# Mutating a nanobody against the putative N-acetyltransferase YjcF

A phenylalanine juts from a helix of our target, the putative N-acetyltransferase YjcF from Alphaproteobacteria, in a patch of aromatic rings bordered by aspartates. All structures and binding effects described here were computed and would need confirming by experiment.

Target sequence: MPRPVISEATEISDLDACFSVRFDVFCIEQKVNQNAEFDGLDDYCRHYLATLDSVEIGTARVRPLDKRVVKIERVAVTRTHRNSGIGRRLVSRALDDARKRGYSTAFLNSQVHACPFYEKLGFLTETRIFSEEGIPHRGMRKTL

Starting nanobody: EVQLVESGGGLVQAGGSLRLSCVASGIDIRNYMMAWYRQPPGNERDWVATINGSNIYYADSVKGRFTVSRDNAKNTLYLQMNSLEPEDTATYYCWDIRNQIWGQGTLVTVSS

Folding the sequences together gives this model.
């Protein structure tokens, strides 16, 4: 059985693979405006890539907010590979790396329907429901 | 420094064809996600097509009529536009998604 590989994307080709997954999931599937999705912050972030047989199937972005806090963003898995643990593995790898780098807190804004997924990863709801792009969200945090 | 320069625009009769070029410098386009956008007069920029690796995506309004390609040796992205309609009248831009760099645009006018 093929096994997905999770890695930090550091080469240009791996970063482009991350962006391709985000384009497919957010821009094509979810109809997010491309200028909102690609916000100019990617060069200041760490990126994680999931591949299966060298084909990109998932990604996550980690943005430092300060010396102690990171934000997990842009978590996406291609439609045919959802519900196979890929999202969990991406976020878990990002959290492990952030802890090793000395960050103490991870934060994210989750769509309300995805809150149970992040709760299983140890995130706790922190904010009231708010709307982003017309979709209800909650801020969530985890101590690393 | 990344620069993108579009060319190939002009006046064309409805039903005609044009090929636009976007010459890049400062990047190797074979490894970058590139896009074509267009801005009709008095309107916002609309997405036309995106290429990343071997994957090419098109807006519904241009599927079957427009084709994106690239020539890696010339570091050039192309947009082949066939069966042009007056609604295709716009300034066409190429965009380097990663660097957030737009070209200066090339005007296409489709007359009826």
């Amino acid at each position: 059985m093929p096994r997905p590989v999770i890695s930090e994307a550091t080469e240009i080709s791996d970063l482009d693979a991350c962006f391709s997954v985000r384009f497919d999931v957010f821009c094509i599937e979810q109809k997010v405006n491309q200028n909102a999705e690609f916000d100019g912050l990617d060069d200041y972030c760490r990126h994680y890539l999931a591949t299966l047989d060298s084909v990109e199937i998932g990604t996550a972005r980690v943005r430092p907010l300060d010396k102690r806090v990171v934000k997990i963003e842009r978590v996406a898995v291609t439609r045919t590979h959802r519900n196979s643990g890929i999202g969990r593995r991406l976020v878990s790898r990002a959290l492990d790396d952030a802890r090793k780098r000395g960050y103490s807190t991870a934060f994210l804004n989750s769509q309300v329907h995805a809150c149970p997924f992040y709760e299983k990863l140890g995130f706790l709801t922190e904010t009231r429901i708010f709307s982003e792009e017309g979709i209800p969200h909650r801020g969530m945090r985890k101590t690393l | 420094e990344v620069q993108l320069v579009e060319s190939g625009g002009g006046l064309v009769q409805a039903g005609g064809s044009l090929r636009l070029s976007c010459v890049a410098s400062g990047i190797d386009i074979r490894n970058y996600m590139m896009a074509w956008y267009r801005q009709p007069p008095g309107n916002e920029r609309d997405w036309v097509a995106t290429i990343n690796g071997s994957n090419i995506y098109y807006a519904d309004s241009v599927k079957g009529r427009f084709t994106v390609s690239r020539d890696n040796a010339k570091n050039t992205l192309y947009l082949q536009m066939n069966s042009l309609e007056p609604e295709d009248t716009a300034t066409y831009y190429c965009w380097d998604i990663r660097n957030q760099i737009w070209g200066q645009g090339t005007l296409v006018t489709v007359s009826s």

That residue, target Phe23, lay against Met33, Trp47, Thr50 and Tyr57 of the starting binder (numbered sequentially, not by an antibody scheme). Every mutation was made in the binder, on the best design so far, which I call the template.

## Gln100 to Lys

Gln100, in CDR3, hydrogen-bonded to the backbone of target Phe38 and rested against Gly40. The lysine variant was predicted to bind more strongly than the starting design and became the template. Lysine kept that bond, added one to the backbone of target Asn35 and lay against Asp39. A long, positive side chain probably suited this acidic loop.

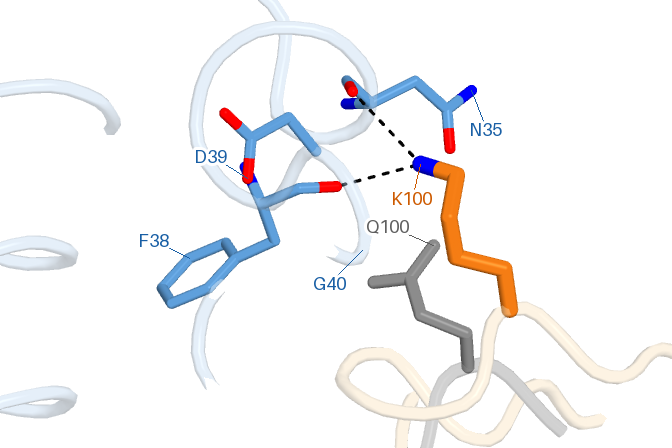
Gln100 (gray) to Lys (orange), with target Asn35, Phe38, Asp39 and Gly40 in blue. Throughout, dashed lines are the polar contacts of just the one model drawn; some don't hold up in repeat predictions, and the text doesn't count them.

## Asn52 to Met

Asn52, in CDR2, hydrogen-bonded to target Ser20 and the backbone of Asp16. With methionine, the modelled hold was looser. The new side chain touched target Ser20, Phe23 and Phe38, but this packing apparently did not repay the lost hydrogen bonds.

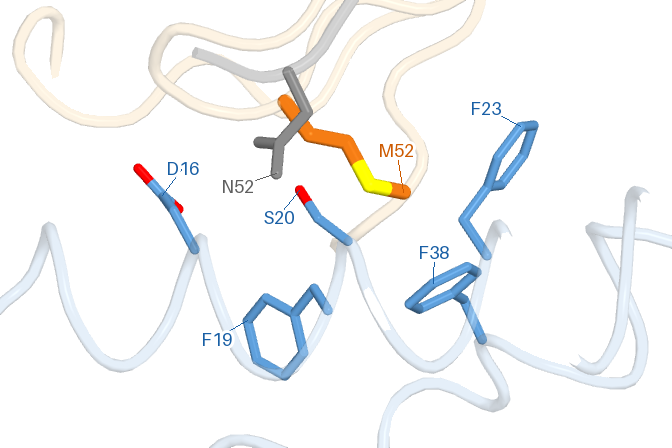
Asn52 to Met, with target Asp16, Ser20, Phe23 and Phe38.

## Lys100 to Glu

Lys100 bonded to the target backbone at Asn35 and Phe38, beside Asp39. After mutation to glutamate, the binder showed a large loss in predicted affinity and could not be placed reliably. A carboxylate cannot donate hydrogen bonds, and the acidic loop may also have repelled it.

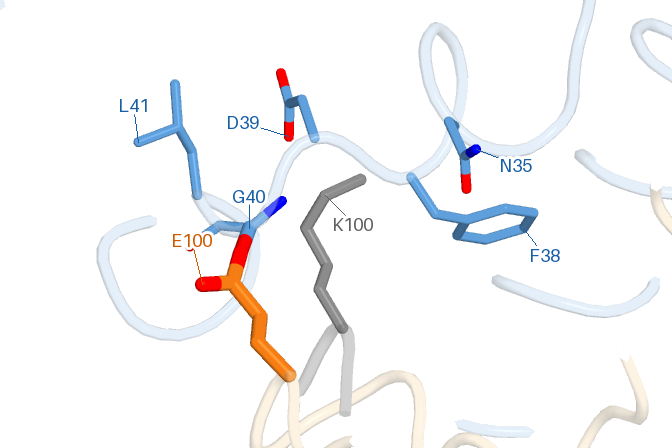
Lys100 to Glu, with target Asn35, Phe38, Asp39 and Gly40.

## Trp95 to Ser

Trp95, in CDR3, leaned on target Asn35. Serine left the computed interaction essentially undisturbed, and the template kept tryptophan. The small side chain made no lasting contact, which suggested that the ring's packing contributed little.

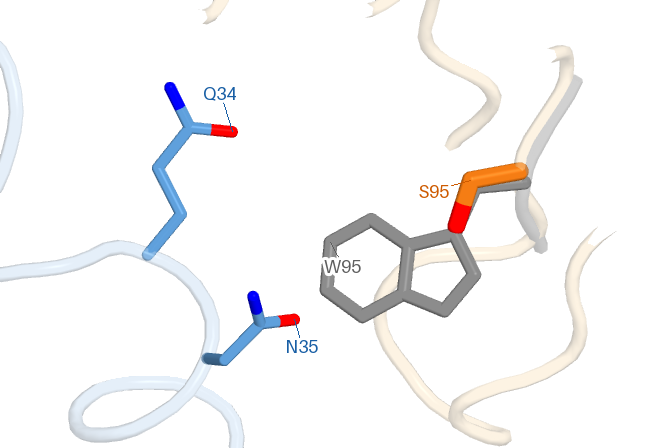
Trp95 to Ser, with target Gln34 and Asn35.

## Lys100 to Asn

Asparagine replaced the lysine that reached target Asn35, Phe38 and Asp39. Binding was expected to be far weaker than the template's. No dependable arrangement of the complex emerged; asparagine can donate hydrogen bonds, but perhaps lacked the reach or charge for this loop.

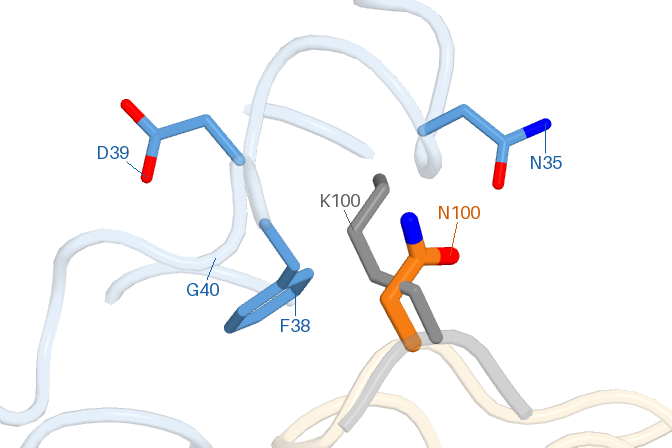
Lys100 to Asn, with target Asn35, Phe38, Asp39 and Gly40.

## Met33 to Phe

Met33, in CDR1, nestled among target Phe19, Phe23 and Phe38. With phenylalanine there, predicted engagement waned sharply. The binder's position became uncertain, so I can only infer that a rigid ring fitted poorly where flexible methionine could follow the surface.

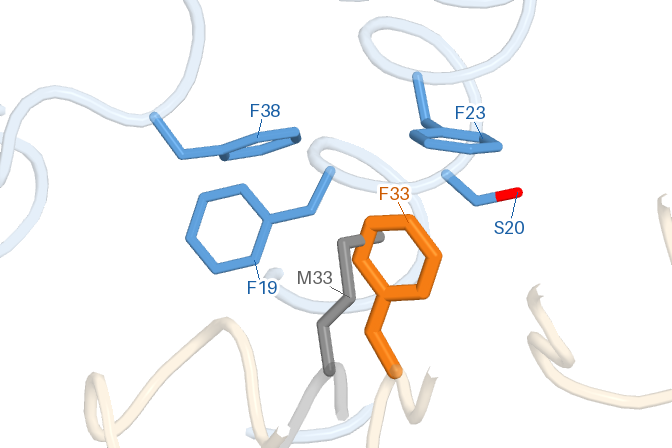
Met33 to Phe, with target Phe19, Phe23 and Phe38.

## Tyr57 to Arg and Ile97 to Asn

Tyr57, in CDR2, covered target Phe23, Asp24 and Ile28, while Ile97, in CDR3, met target Phe38. The double variant was predicted to bind far less strongly than the template. It gave no trustworthy pose. Both mutations put polar groups where hydrophobic packing had been, but their effects could not be separated.

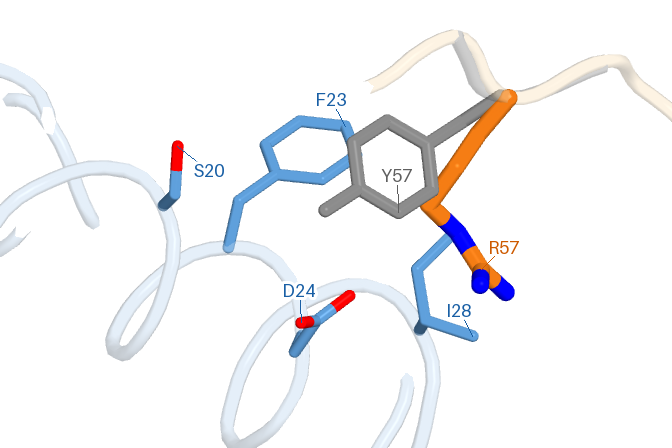
Tyr57 to Arg, overlaid on the template's pose, with target Phe23, Asp24 and Ile28.

## Asn31 to Leu

Asn31, in CDR1, touched target Ile12. Changing it to leucine loosened the modelled hold. Leucine still met Ile12, while binder Trp95 lost contact with target Asn35. The added hydrophobicity found no new partner, though the contacts did not clearly explain the loss.

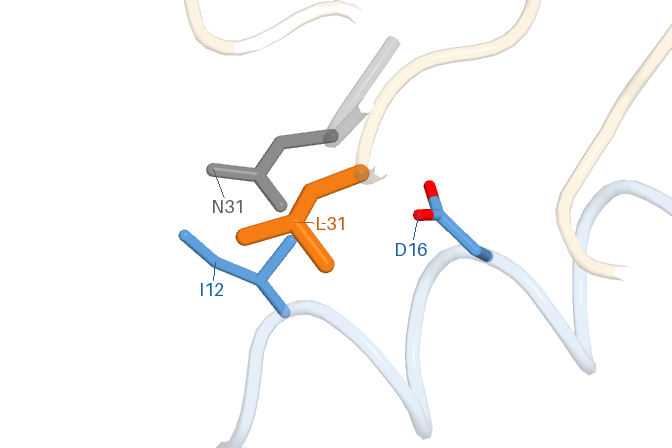
Asn31 to Leu, with target Ile12 and Asp16.

## Tyr57 to Trp

Tyr57, lying over target Phe23, Asp24 and Ile28, was enlarged to tryptophan. The binder showed a gain in predicted affinity, and this variant became the template. The indole packed against target Ser20, Phe23 and Ile28 and hydrogen-bonded to Asp24. Its likely advantage was a broader face combined with a ring NH that could pair with the acid.

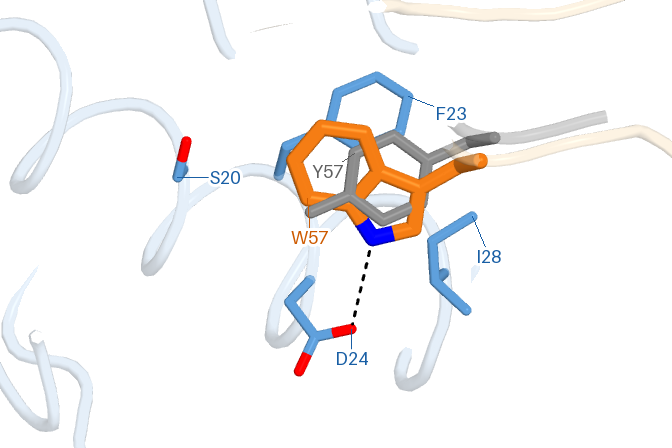
Tyr57 to Trp, with target Ser20, Phe23, Asp24 and Ile28.

## Tyr32 to His

Tyr32, in CDR1, only grazed target Asp16. The computed interaction was much the same with histidine, which was not carried forward. It made no persistent contact, as one might expect at a peripheral position.

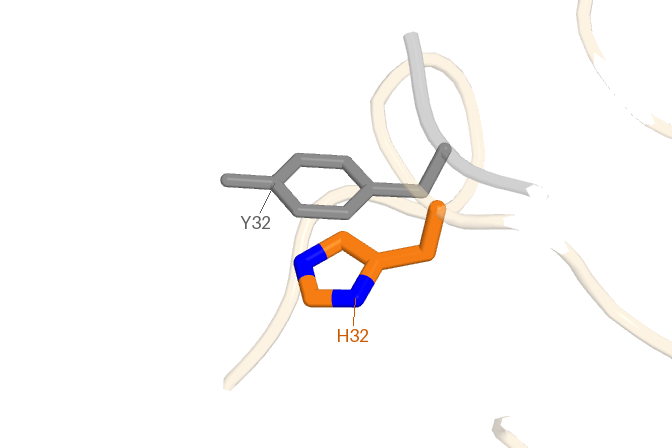
Tyr32 to His, with no target residue near enough to draw.

## Asn52 to His

Histidine replaced the asparagine that bonded to target Ser20 and the Asp16 backbone. Binding was expected to be far weaker than the template's. Histidine touched both residues but bonded to neither, and binder Asn31, Trp57 and Trp95 lost their respective contacts with target Ile12, Ser20 and Asn35. The bulkier ring may have nudged the whole binder out of register.

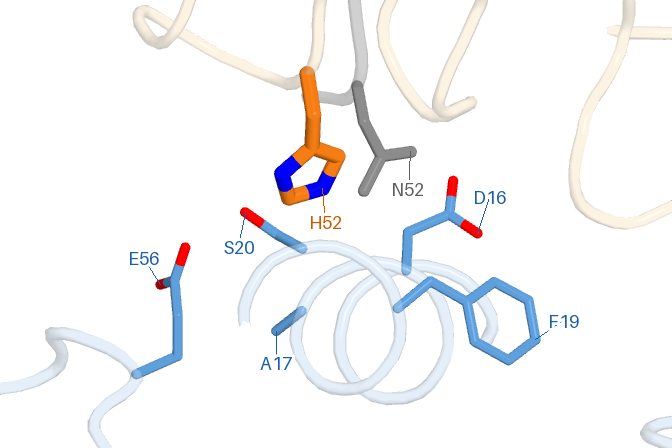
Asn52 to His, with target Asp16, Phe19 and Ser20.

## Asn31 to His

Asn31, against target Ile12, became histidine. Predicted engagement persisted almost unchanged, and the template stayed as it was. Histidine kept that contact and added a hydrogen bond to target Asp16. At the edge of an interface, such a bond may be worth little more than the bonds to water it replaces.

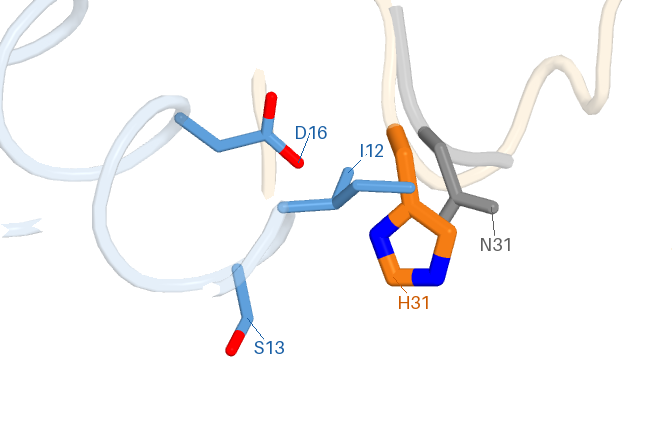
Asn31 to His, with target Ile12, Ser13 and Asp16.

## Trp57 to Gly

Trp57 spanned target Ser20, Phe23 and Ile28 and bonded to Asp24. The glycine variant was predicted to bind much less strongly than the template. Its placement was unreliable, presumably because removing the side chain left this stretch of helix uncovered and may have made CDR2 floppier.

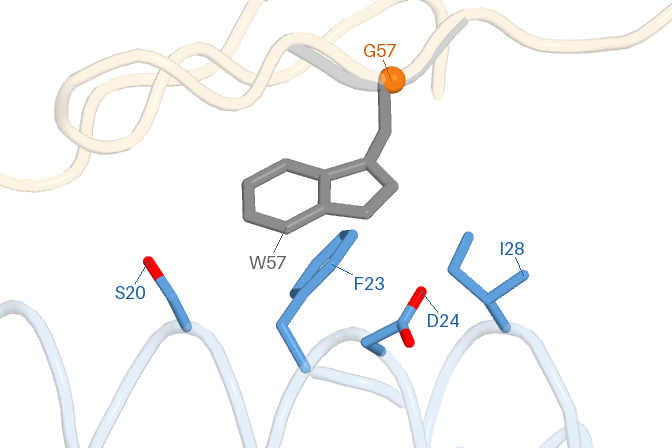
Trp57 to Gly, overlaid on the template's pose, with target Ser20, Phe23, Asp24 and Ile28.

## Trp57 to Val

The same tryptophan, over target Phe23 and its helical neighbours, was changed to valine. The modelled hold was far looser, and no convincing pose was found. Hydrophobicity alone seemed insufficient, since short, branched valine has neither the indole's span nor its hydrogen-bond donor.

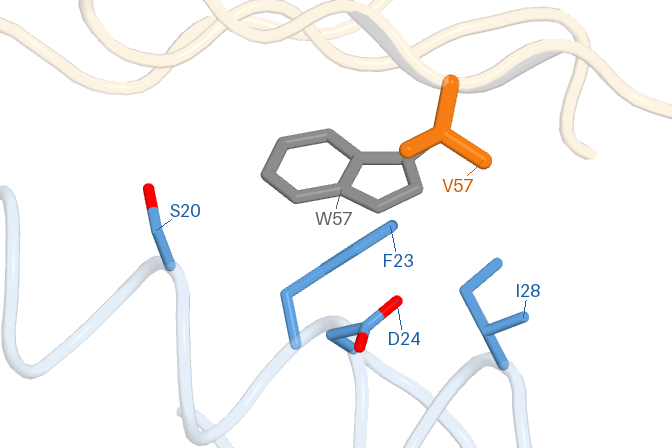
Trp57 to Val, overlaid on the template's pose, with target Ser20, Phe23, Asp24 and Ile28.

## Ile97 to Leu and Asn99 to Lys

In CDR3, Ile97 touched target Phe38, whereas Asn99 had no regular partner. After both mutations, the binder gained predicted affinity and became the new template. Leu97 reached target Phe23 as well as Phe38, Lys99 formed a salt bridge with target Asp43, and binder Trp57 gained packing against target Asp24. Better hydrophobic fit and charge pairing were both plausible causes, but neither mutation was tried alone.

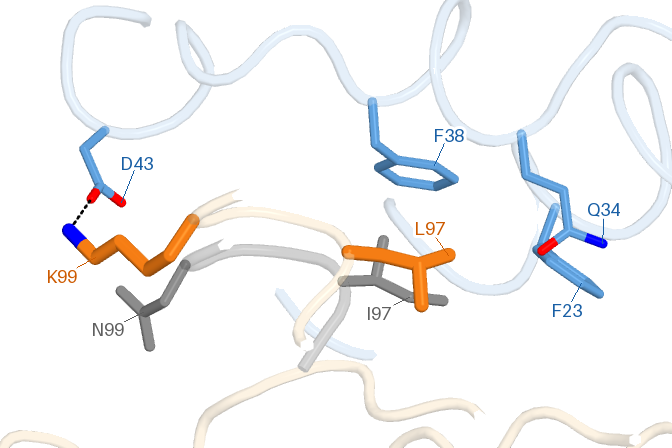
Ile97 to Leu and Asn99 to Lys, with target Phe23, Phe38 and Asp43.

## Lys100 to Asn alongside Leu97 and Lys99

In this template, Lys100 bonded to the backbone of target Asn35 and lay along Asp39 and Gly40. Asparagine undermined the computed interaction, though less severely than before. It only brushed Asp39 and Gly40 and lost the backbone bond, supporting the idea that it was too short.

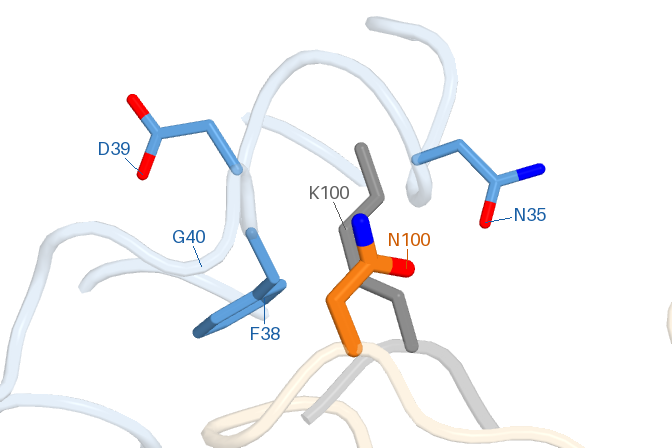
Lys100 to Asn, with target Asn35, Phe38, Asp39 and Gly40.

## Asn31 to Arg

Asn31 still rested on target Ile12. For the arginine variant, binding was expected to be weaker than the template's. Arginine kept that contact and formed no salt bridge, despite the nearby target Asp16. The contacts offered no reason for the decline.

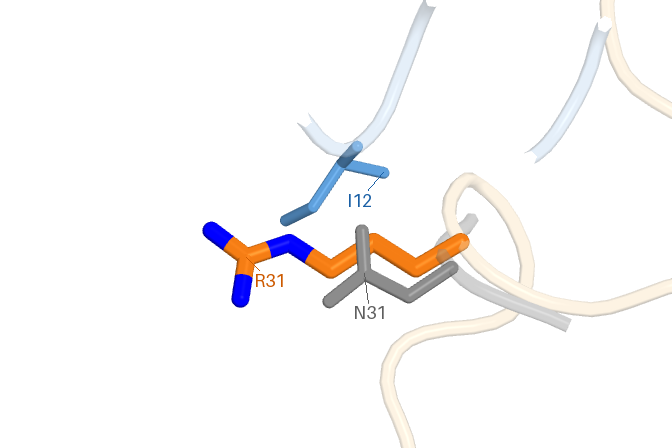
Asn31 to Arg, with target Ile12.

## Thr50 to Leu and Asn55 to His

In CDR2, Thr50 touched target Phe23, and Asn55 hydrogen-bonded to target Ser20 and Glu56. With leucine and histidine in their places, predicted engagement fell steeply. Leu50 still met Phe23, but binder Leu97 no longer did; His55 kept the bond to Glu56 but merely packed against Ser20. Crowding around Phe23, the lost hydrogen bond, or both could have been responsible.

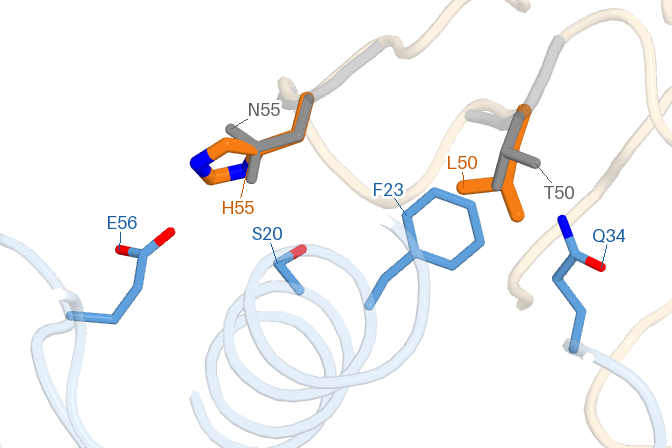
Thr50 to Leu and Asn55 to His, with target Ser20, Phe23 and Glu56.

## The resulting nanobody and what the target wants

The best design carried Tyr57 to Trp, Ile97 to Leu, Asn99 to Lys and Gln100 to Lys. It was predicted to bind far better than the starting nanobody, through a confidently modelled interface.

Final sequence: EVQLVESGGGLVQAGGSLRLSCVASGIDIRNYMMAWYRQPPGNERDWVATINGSNIWYADSVKGRFTVSRDNAKNTLYLQMNSLEPEDTATYYCWDLRKKIWGQGTLVTVSS

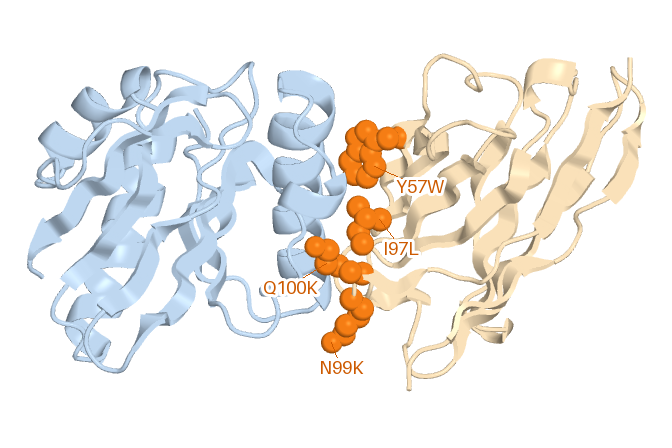
The final complex, with the target pale blue, the binder pale orange and the mutated side chains as orange spheres.

Over the target's aromatic patch, the predictions favored carefully fitted hydrophobic groups: a broad aromatic with a hydrogen-bond donor at binder position 57, flexible methionine at 33 and, on the evidence of paired mutations only, an aliphatic residue at 97. Binder Trp47, Thr50 and Arg98 completed this packing, and Tyr37 bonded to target Gln34, though none was tested individually. Beside target Asp16 and Ser20, the preference was for a small hydrogen-bonding amide at binder position 52, and possibly 55. Along the acidic loop, it was for a long, positive side chain at binder position 100, and possibly 99.

The predictions argued against bulkier residues at binder position 52, a rigid ring at 33, small side chains at 57, and short or acidic ones at 100. Nothing tried at 31, 32 or 95 helped, and leucine and arginine at 31 were disfavored, so adding hydrophobicity or positive charge without a new partner for it looked best avoided.